# Nanobody mutations against a bacterial PqqD family protein

Target, a bacterial PqqD family protein: MAKENIYRKKDEIVARKIADETILVPIRGKLADMQRIFSLNPVADFIWTQLEKETPVEKILSLMIDEFDVEEKKAEEDLLELIDDFLTENLIEKVA

Starting nanobody, numbered sequentially along the chain: EVQLVESGGGLVQAGGSLRLSCVASGIGYIIGPRAWYRQPPGNERDWVATINVLGTDYADSVKGRFTVSRDNAKNTLYLQMNSLEPEDTATYYCWDYPKDIWGQGTLVTVSS

Predicted structure:
Amino acid sequence: MAKENIYRKKDEIVARKIADETILVPIRGKLADMQRIFSLNPVADFIWTQLEKETPVEKILSLMIDEFDVEEKKAEEDLLELIDDFLTENLIEKVA
Amino acid sequence: EVQLVESGGGLVQAGGSLRLSCVASGIGYIIGPRAWYRQPPGNERDWVATINVLGTDYADSVKGRFTVSRDNAKNTLYLQMNSLEPEDTATYYCWDYPKDIWGQGTLVTVSS
Repeated sequence: MAKENIYRKKDEIVARKIADETILVPIRGKLADMQRIFSLNPVADFIWTQLEKETPVEKILSLMIDEFDVEEKKAEEDLLELIDDFLTENLIEKVA
Repeated sequence: EVQLVESGGGLVQAGGSLRLSCVASGIGYIIGPRAWYRQPPGNERDWVATINVLGTDYADSVKGRFTVSRDNAKNTLYLQMNSLEPEDTATYYCWDYPKDIWGQGTLVTVSS
């Protein structure tokens, strides 16, 4: 996964904040996909928010390091794995 | 790579309590349904409890005695086990839906 890649949220994913959790709900027409409801921990929620403007992964990494004061190598490894998880669960897509 | 680590198992007398924890590694991750399973000696792995955003659900054999909970900020799943019975003896595993991964298990032994 190249750090210059750009990803965006898929339109059919609705995010709601409930009791300090961010909940992602895929929508098909008017119906929520109840078998594919996800929650995000605080760090994942921060990263999800950065995807709003099609931000390159390398910039998301620098924002993550600044926000959470984490070691760069660990932050990079965890960010790339989280992006892969978002892709695997069809929550984001690569910008063509 | 995310890994799940269970802890809190041990030897306890019937009627006792234990709290199991399952910590996921990593600083950011998504969570689908999370669950506890158990494998009694010489038997198949059985479902115990599930938690998701809609609530919790339990196997009939543990209802009223076990409580599943989670703490997203600590990346941790819990199982509070009360009124333990010898039949609860098993290796307990946590399971994470998005990754489809299991922890290594933690052994619970309930003596009469």

All structures and binding outcomes here are computational predictions, and none has been measured.

## Trial 1: L54→E

In the starting nanobody, the first parent, L54 of CDR2 rests against target M34 and I37. With glutamate the design ranks lower and is set aside. No reliable binding geometry emerges, possibly because a charged side chain suits these hydrophobic neighbours poorly.

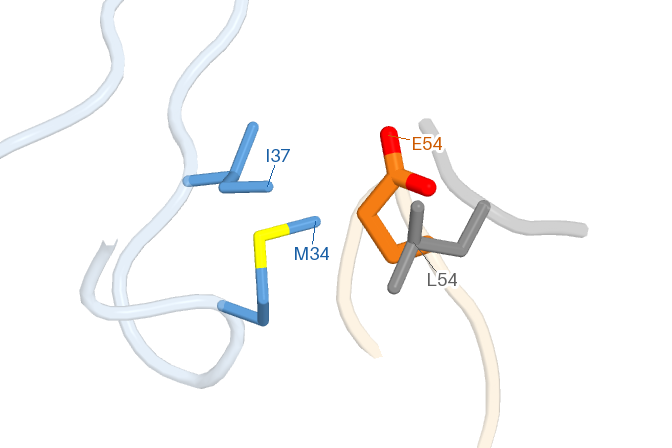
L54→E, with the old side chain in gray, the new one in orange, and target M34 and I37 in blue. Here and below, any dashes link polar atoms that lie close in one sampled model; the discussion ignores those that don't recur across predictions.

## Trial 2: Y29→L

Y29 of CDR1 lies against target N41 and shares a backbone hydrogen bond with it. Leucine is predicted to destabilize the complex, so the parent stays. The variant cannot be placed with confidence; a purely aliphatic side chain may be a poor partner for the polar asparagine.

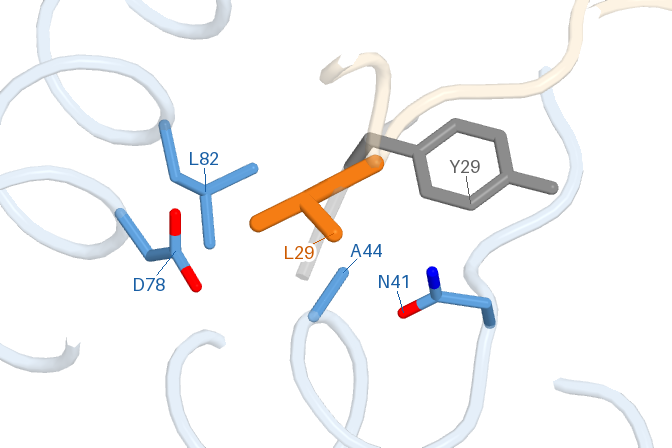
Y29→L beside target N41, A44, D78 and L82.

## Trial 3: I30→M

I30 of CDR1 sits between target F38, on a strand, and the helical residues D85 and F86. The ranking is essentially unchanged, and isoleucine is kept. Methionine retains these contacts and also reaches target L40, E89 and L91. The cost of ordering a flexible side chain may offset its longer reach.

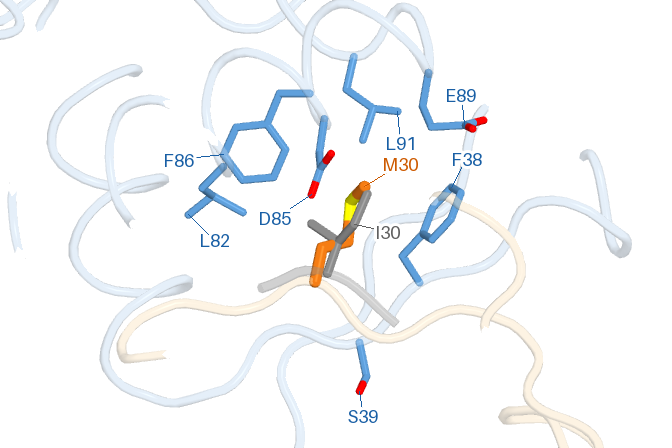
I30→M among target F38, D85, F86, E89 and L91.

## Trial 4: I30→Y

Tyrosine replaces the same isoleucine, next to target F38, D85 and F86. The modelled interface deteriorates, and the mutation is dropped. The binding mode becomes uncertain, suggesting that a site that tolerates methionine has trouble with a rigid, hydroxyl-bearing ring.

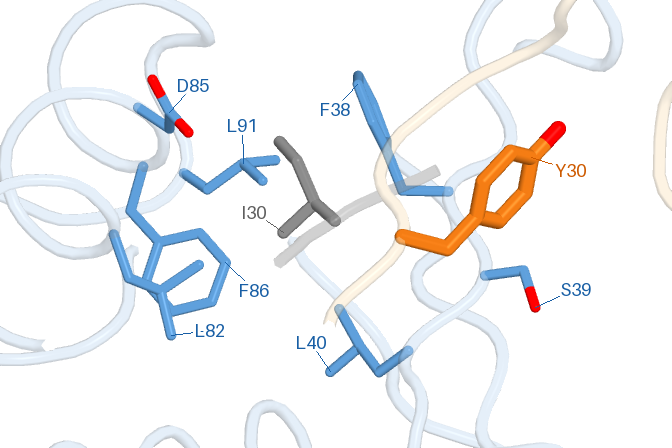
I30→Y among target F38, L40, L82, D85 and F86.

## Trial 5: I27→V/K99→I

I27 of CDR1 contacts target M64, V70, K74 and D78, with backbone hydrogen bonds to N41 and D78. K99 of CDR3 forms salt bridges with target E81 and D85. The variant is expected to be a weaker binder and is not kept. Its contacts cannot be assigned, but isoleucine cannot form salt bridges and valine offers less hydrophobic surface, so either change could be responsible.

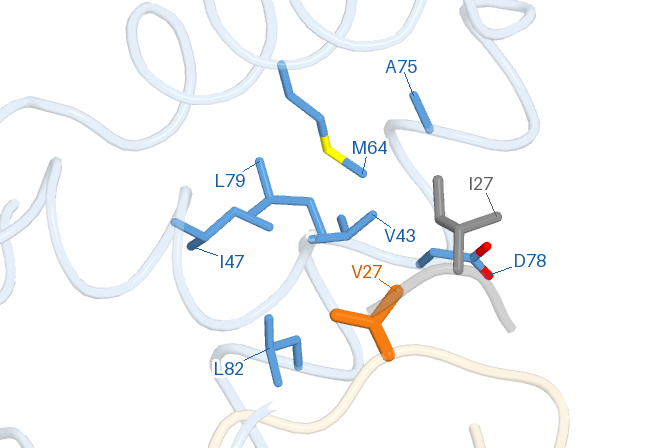
I27→V, overlaid on the parent's pose, near target V43, M64, A75 and D78.

## Trial 6: I27→L/L54→W

Binder I27 lies against target M64, V70, K74 and D78, and binder L54 against target M34 and I37. The pair ranks about level with the parent, which is retained. Both new residues keep the partners of the old ones. Each site appears to accept another hydrophobic side chain, with no evident reward for tryptophan's bulk.

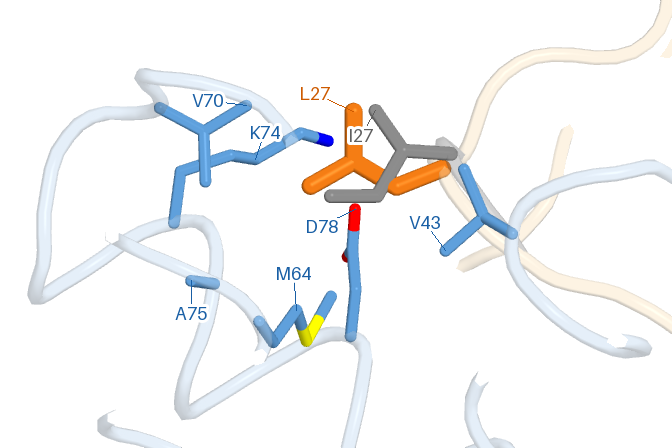
I27→L beside target M64, V70, K74 and D78.

## Trial 7: Y29→Q

Glutamine replaces binder Y29, which leans on target N41 and has a backbone hydrogen bond to it. The modelled interface improves, and this variant becomes the parent.

Q29 keeps that bond and adds a main-chain-to-main-chain hydrogen bond with target N41. Elsewhere, binder I30 gains contact with target L82, and framework N75 hydrogen-bonds to target N41. A flexible, polar side chain may let the loop backbone settle against the target in a way that tyrosine and leucine do not.

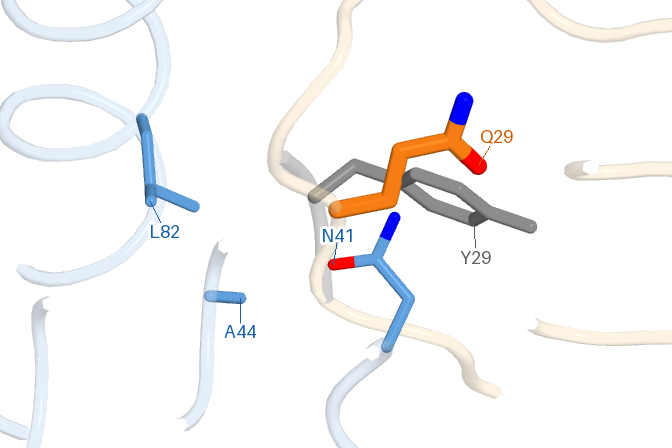
Y29→Q beside target N41, A44 and L82.

## Trial 8: I27→L/G28→L/I31→V

All three mutations lie in CDR1. I27 now contacts target V43, M64, V70 and D78, while G28 grazes target N41, V43, A44 and L82. I31 pairs its backbone with that of target S39 and touches N41.

The combination is expected to reduce affinity sharply and is discarded. No dependable complex is predicted. Crowding at position 28 is a plausible cause, since glycine may fit where a side chain cannot, but that mutation is not tested alone.

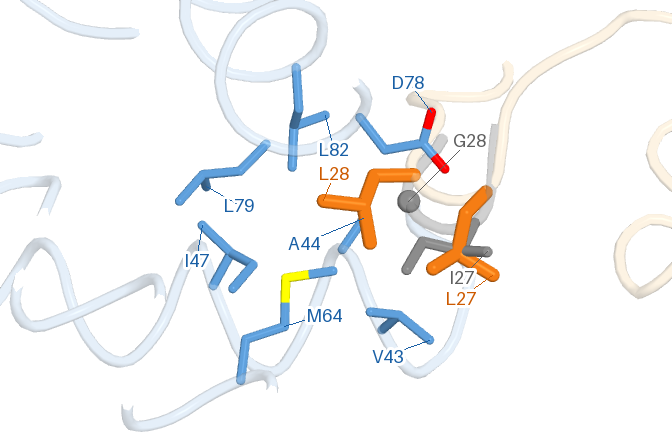
I27→L/G28→L near target V43, A44, M64, D78 and L82.

## Trial 9: I27→L/G32→N/V53→D

Binder I27 occupies the patch around target M64 and V70. G32 of CDR1 only brushes target I37 and F38, and V53 of CDR2 rests on target I23 and I37. This variant ranks far lower, leaving the parent in place. Its position on the target is unresolved. An amide and a carboxylate beside hydrophobic strand residues could both be costly to bury.

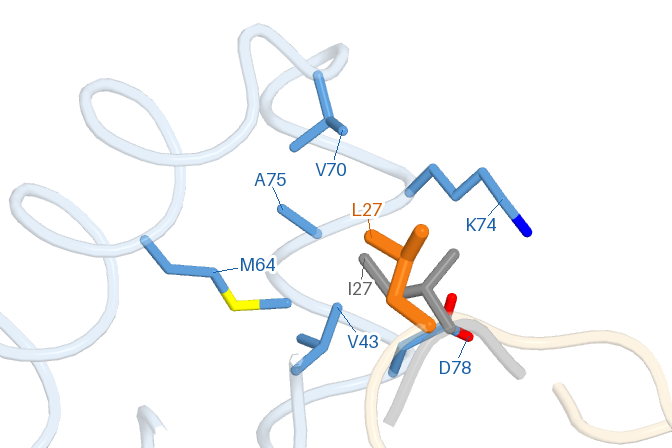
I27→L with target V43, M64, V70 and D78.

## Trial 10: I27→V/K99→R

Binder I27 touches target V43, M64, V70 and D78, and binder K99 pairs with the target's acidic E81 and D85. The mutations are predicted to destabilize the complex greatly, and neither is kept. No clear binding mode remains, although arginine preserves the charge. Valine is shared with trial 5 and may underfill its site, but both trials also replace the lysine.

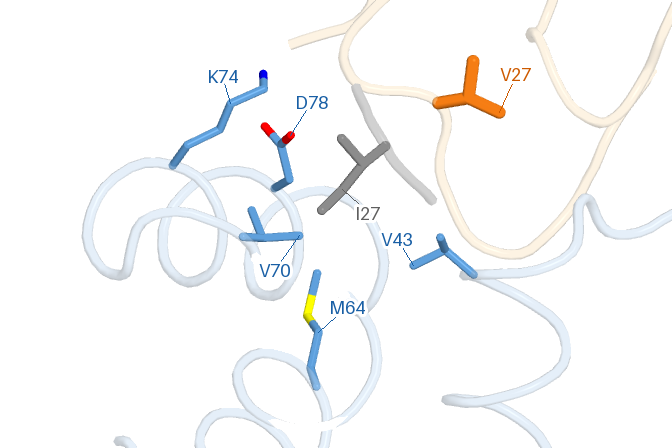
I27→V, overlaid on the parent's pose, near target V43, M64, V70 and D78.

## Trial 11: I31→A/V53→T

Binder I31 touches target N41 and bonds to the S39 backbone, while binder V53 covers target I23 and I37. The modelled interface deteriorates markedly, and the parent stands. The new contacts are too uncertain to describe. Alanine removes bulk and threonine adds polarity, which together may weaken packing along the target's strands.

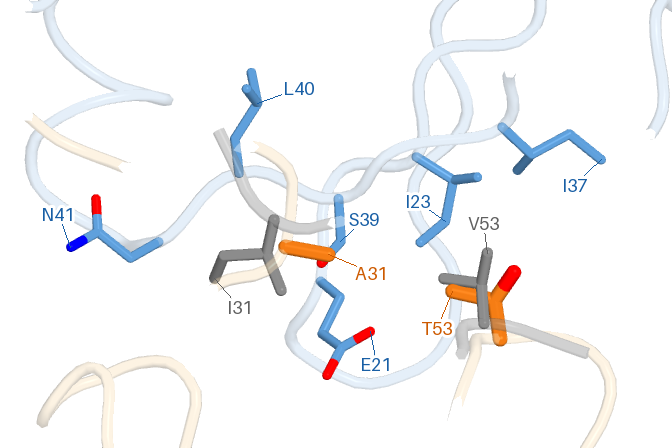
I31→A/V53→T, overlaid on the parent's pose, near target I23, I37, S39 and N41.

## Trial 12: I30→L/V53→P/K99→L

Binder I30 nestles among target F38, L82, D85, F86 and L91. Binder V53 meets target I23 and I37, and binder K99 bridges target E81 and D85. A much weaker binder is predicted, and the set is rejected. The variant finds no convincing placement. Loss of the salt bridges is a likely contributor, as leucine offers the acidic helix no countercharge.

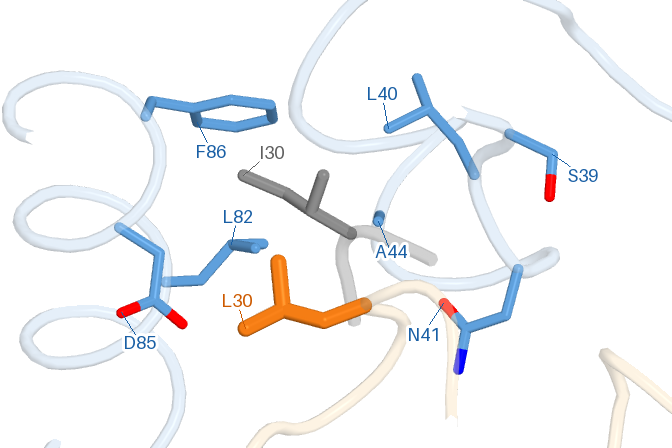
I30→L, overlaid on the parent's pose, near target L40, L82, D85 and F86.

## Trial 13: G26→T/I27→L/I30→L

In CDR1, G26 scarcely reaches target D78, I27 sits by target V43, M64, V70 and D78, and I30 fills the site around target F38 and F86. The variant ranks higher and becomes the parent.

T26 now rests on target D78. L27 keeps its backbone hydrogen bonds and trades target V43 for K74, while L30 trades target L82 for E89. Binder S25 gains a backbone hydrogen bond to target K74, and binder Q29 settles against target N41. The loop seems to fit more closely, though no single mutation can be credited.

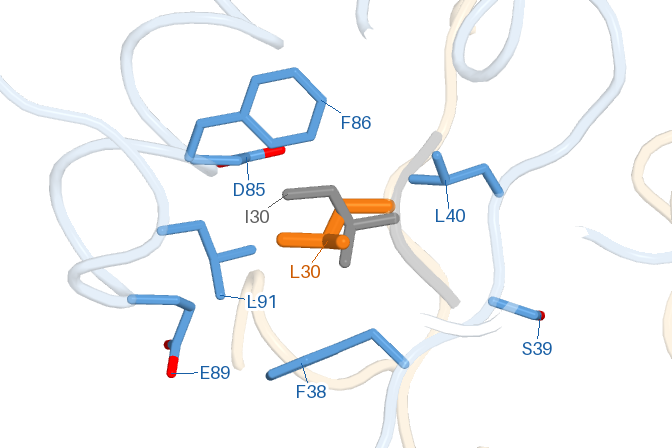
I30→L among target F38, D85, F86, E89 and L91.

## Trial 14: G28→L/L30→I

Binder G28 lightly touches target N41, V43, A44 and L82, and binder L30 contacts target F38, D85, F86, E89 and L91. A large drop in affinity is expected, so the parent is unchanged. The complex is no longer well defined. Isoleucine at 30 is accommodated in earlier parents, so suspicion falls mainly on added bulk at 28, as in trial 8.

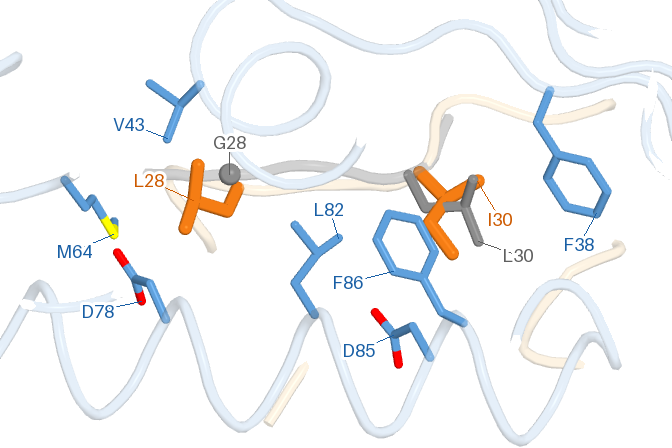
G28→L/L30→I near target F38, V43, D78, L82 and F86.

## Trial 15: Q29→K/V53→P

Binder Q29 lies against target N41 and shares backbone hydrogen bonds with it, while binder V53 touches target I23 and I37. The pair is predicted to stabilize the complex and is carried forward.

K29 preserves the hydrogen bonds without forming a salt bridge, and P53 contacts target I37, F38 and S39. Binder I31 gains packing against target S39, while binder T26, L54 and P98 lose theirs against target D78, M34 and F38, respectively. Proline may seat CDR2 better on the strand, but its effect cannot be separated from the lysine's. With L30 and P53 both accepted here, K99→L looks the likeliest liability in trial 12.

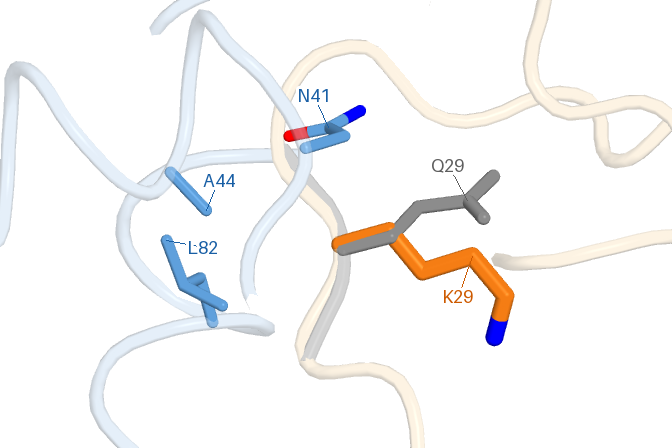
Q29→K beside target N41, A44 and L82.

## Trial 16: I31→Y/D100→N

Binder I31 touches target S39 and N41 and pairs with the S39 backbone. D100 of CDR3 has no persistent target contact. The mutations are expected to enhance affinity, and both enter the parent.

Y31 keeps only the backbone pairing, and N100 also lacks a steady partner. Binder P53 gains contact with target I23, while framework N72 hydrogen-bonds to target S39 and rests against N41. The mutated residues' own contacts do not explain the gain, which may come from a small repositioning of the nanobody.

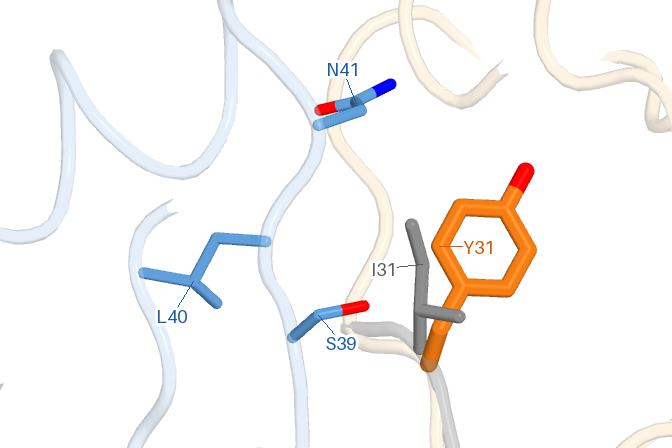
I31→Y beside target S39, L40 and N41.

## Trial 17: L30→T/K99→W

Binder L30 sits among target F38, D85, F86, E89 and L91, and binder K99 forms salt bridges with target E81 and D85. The modelled interface deteriorates severely, and the parent is kept. No trustworthy arrangement is found. Threonine puts a small polar group in a largely hydrophobic site and tryptophan removes the positive charge, so both may contribute.

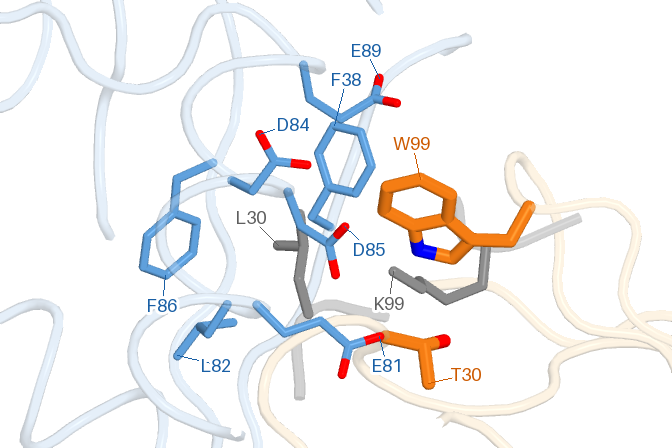
L30→T/K99→W, overlaid on the parent's pose, near target F38, E81, D85 and F86.

## The final design

The best design is the parent from trial 16, carrying G26→T/I27→L/Y29→K/I30→L/I31→Y/V53→P/D100→N. It ranks far higher than the starting nanobody, and its interface is predicted with confidence.

Final sequence: EVQLVESGGGLVQAGGSLRLSCVASTLGKLYGPRAWYRQPPGNERDWVATINPLGTDYADSVKGRFTVSRDNAKNTLYLQMNSLEPEDTATYYCWDYPKNIWGQGTLVTVSS

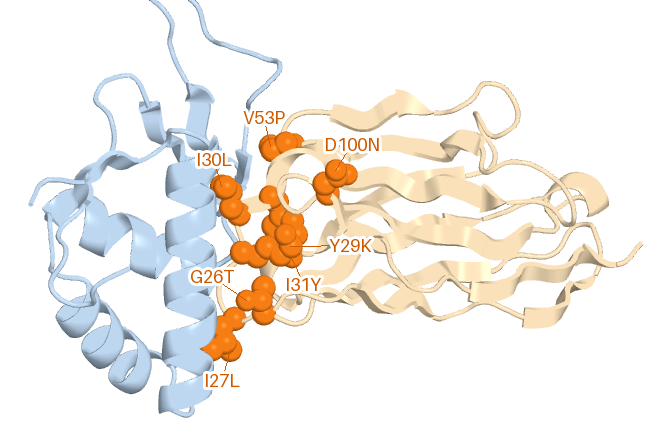
The whole final complex, with the target in pale blue, the binder in pale orange, and side chains that differ from the start as orange spheres.

## What the predictions favor

CDR1 carries most of the modelled interface. Hydrogen bonds involving the backbone tie binder positions 27, 29 and 31 to target D78, N41 and S39. The predictions favor medium-sized hydrophobic side chains, such as leucine or isoleucine, at 27, against target M64 and V70, and at 30, against target F38 and F86. Between them, they favor keeping glycine at 28 and placing a flexible polar residue, glutamine or lysine, at 29. Threonine at 26 and tyrosine at 31 are supported only as parts of combinations.

On either side, the favored designs set nonpolar residues at binder positions 53 and 54 against the patch around target I37, and keep lysine at 99 opposite target E81 and D85.

Single mutations argue against glutamate at 54, leucine at 29 and tyrosine at 30. Combined mutations suggest, less directly, avoiding valine at 27, bulk at 28, small residues at 30 or 31, polar residues at 32 or 53, and replacement of binder K99.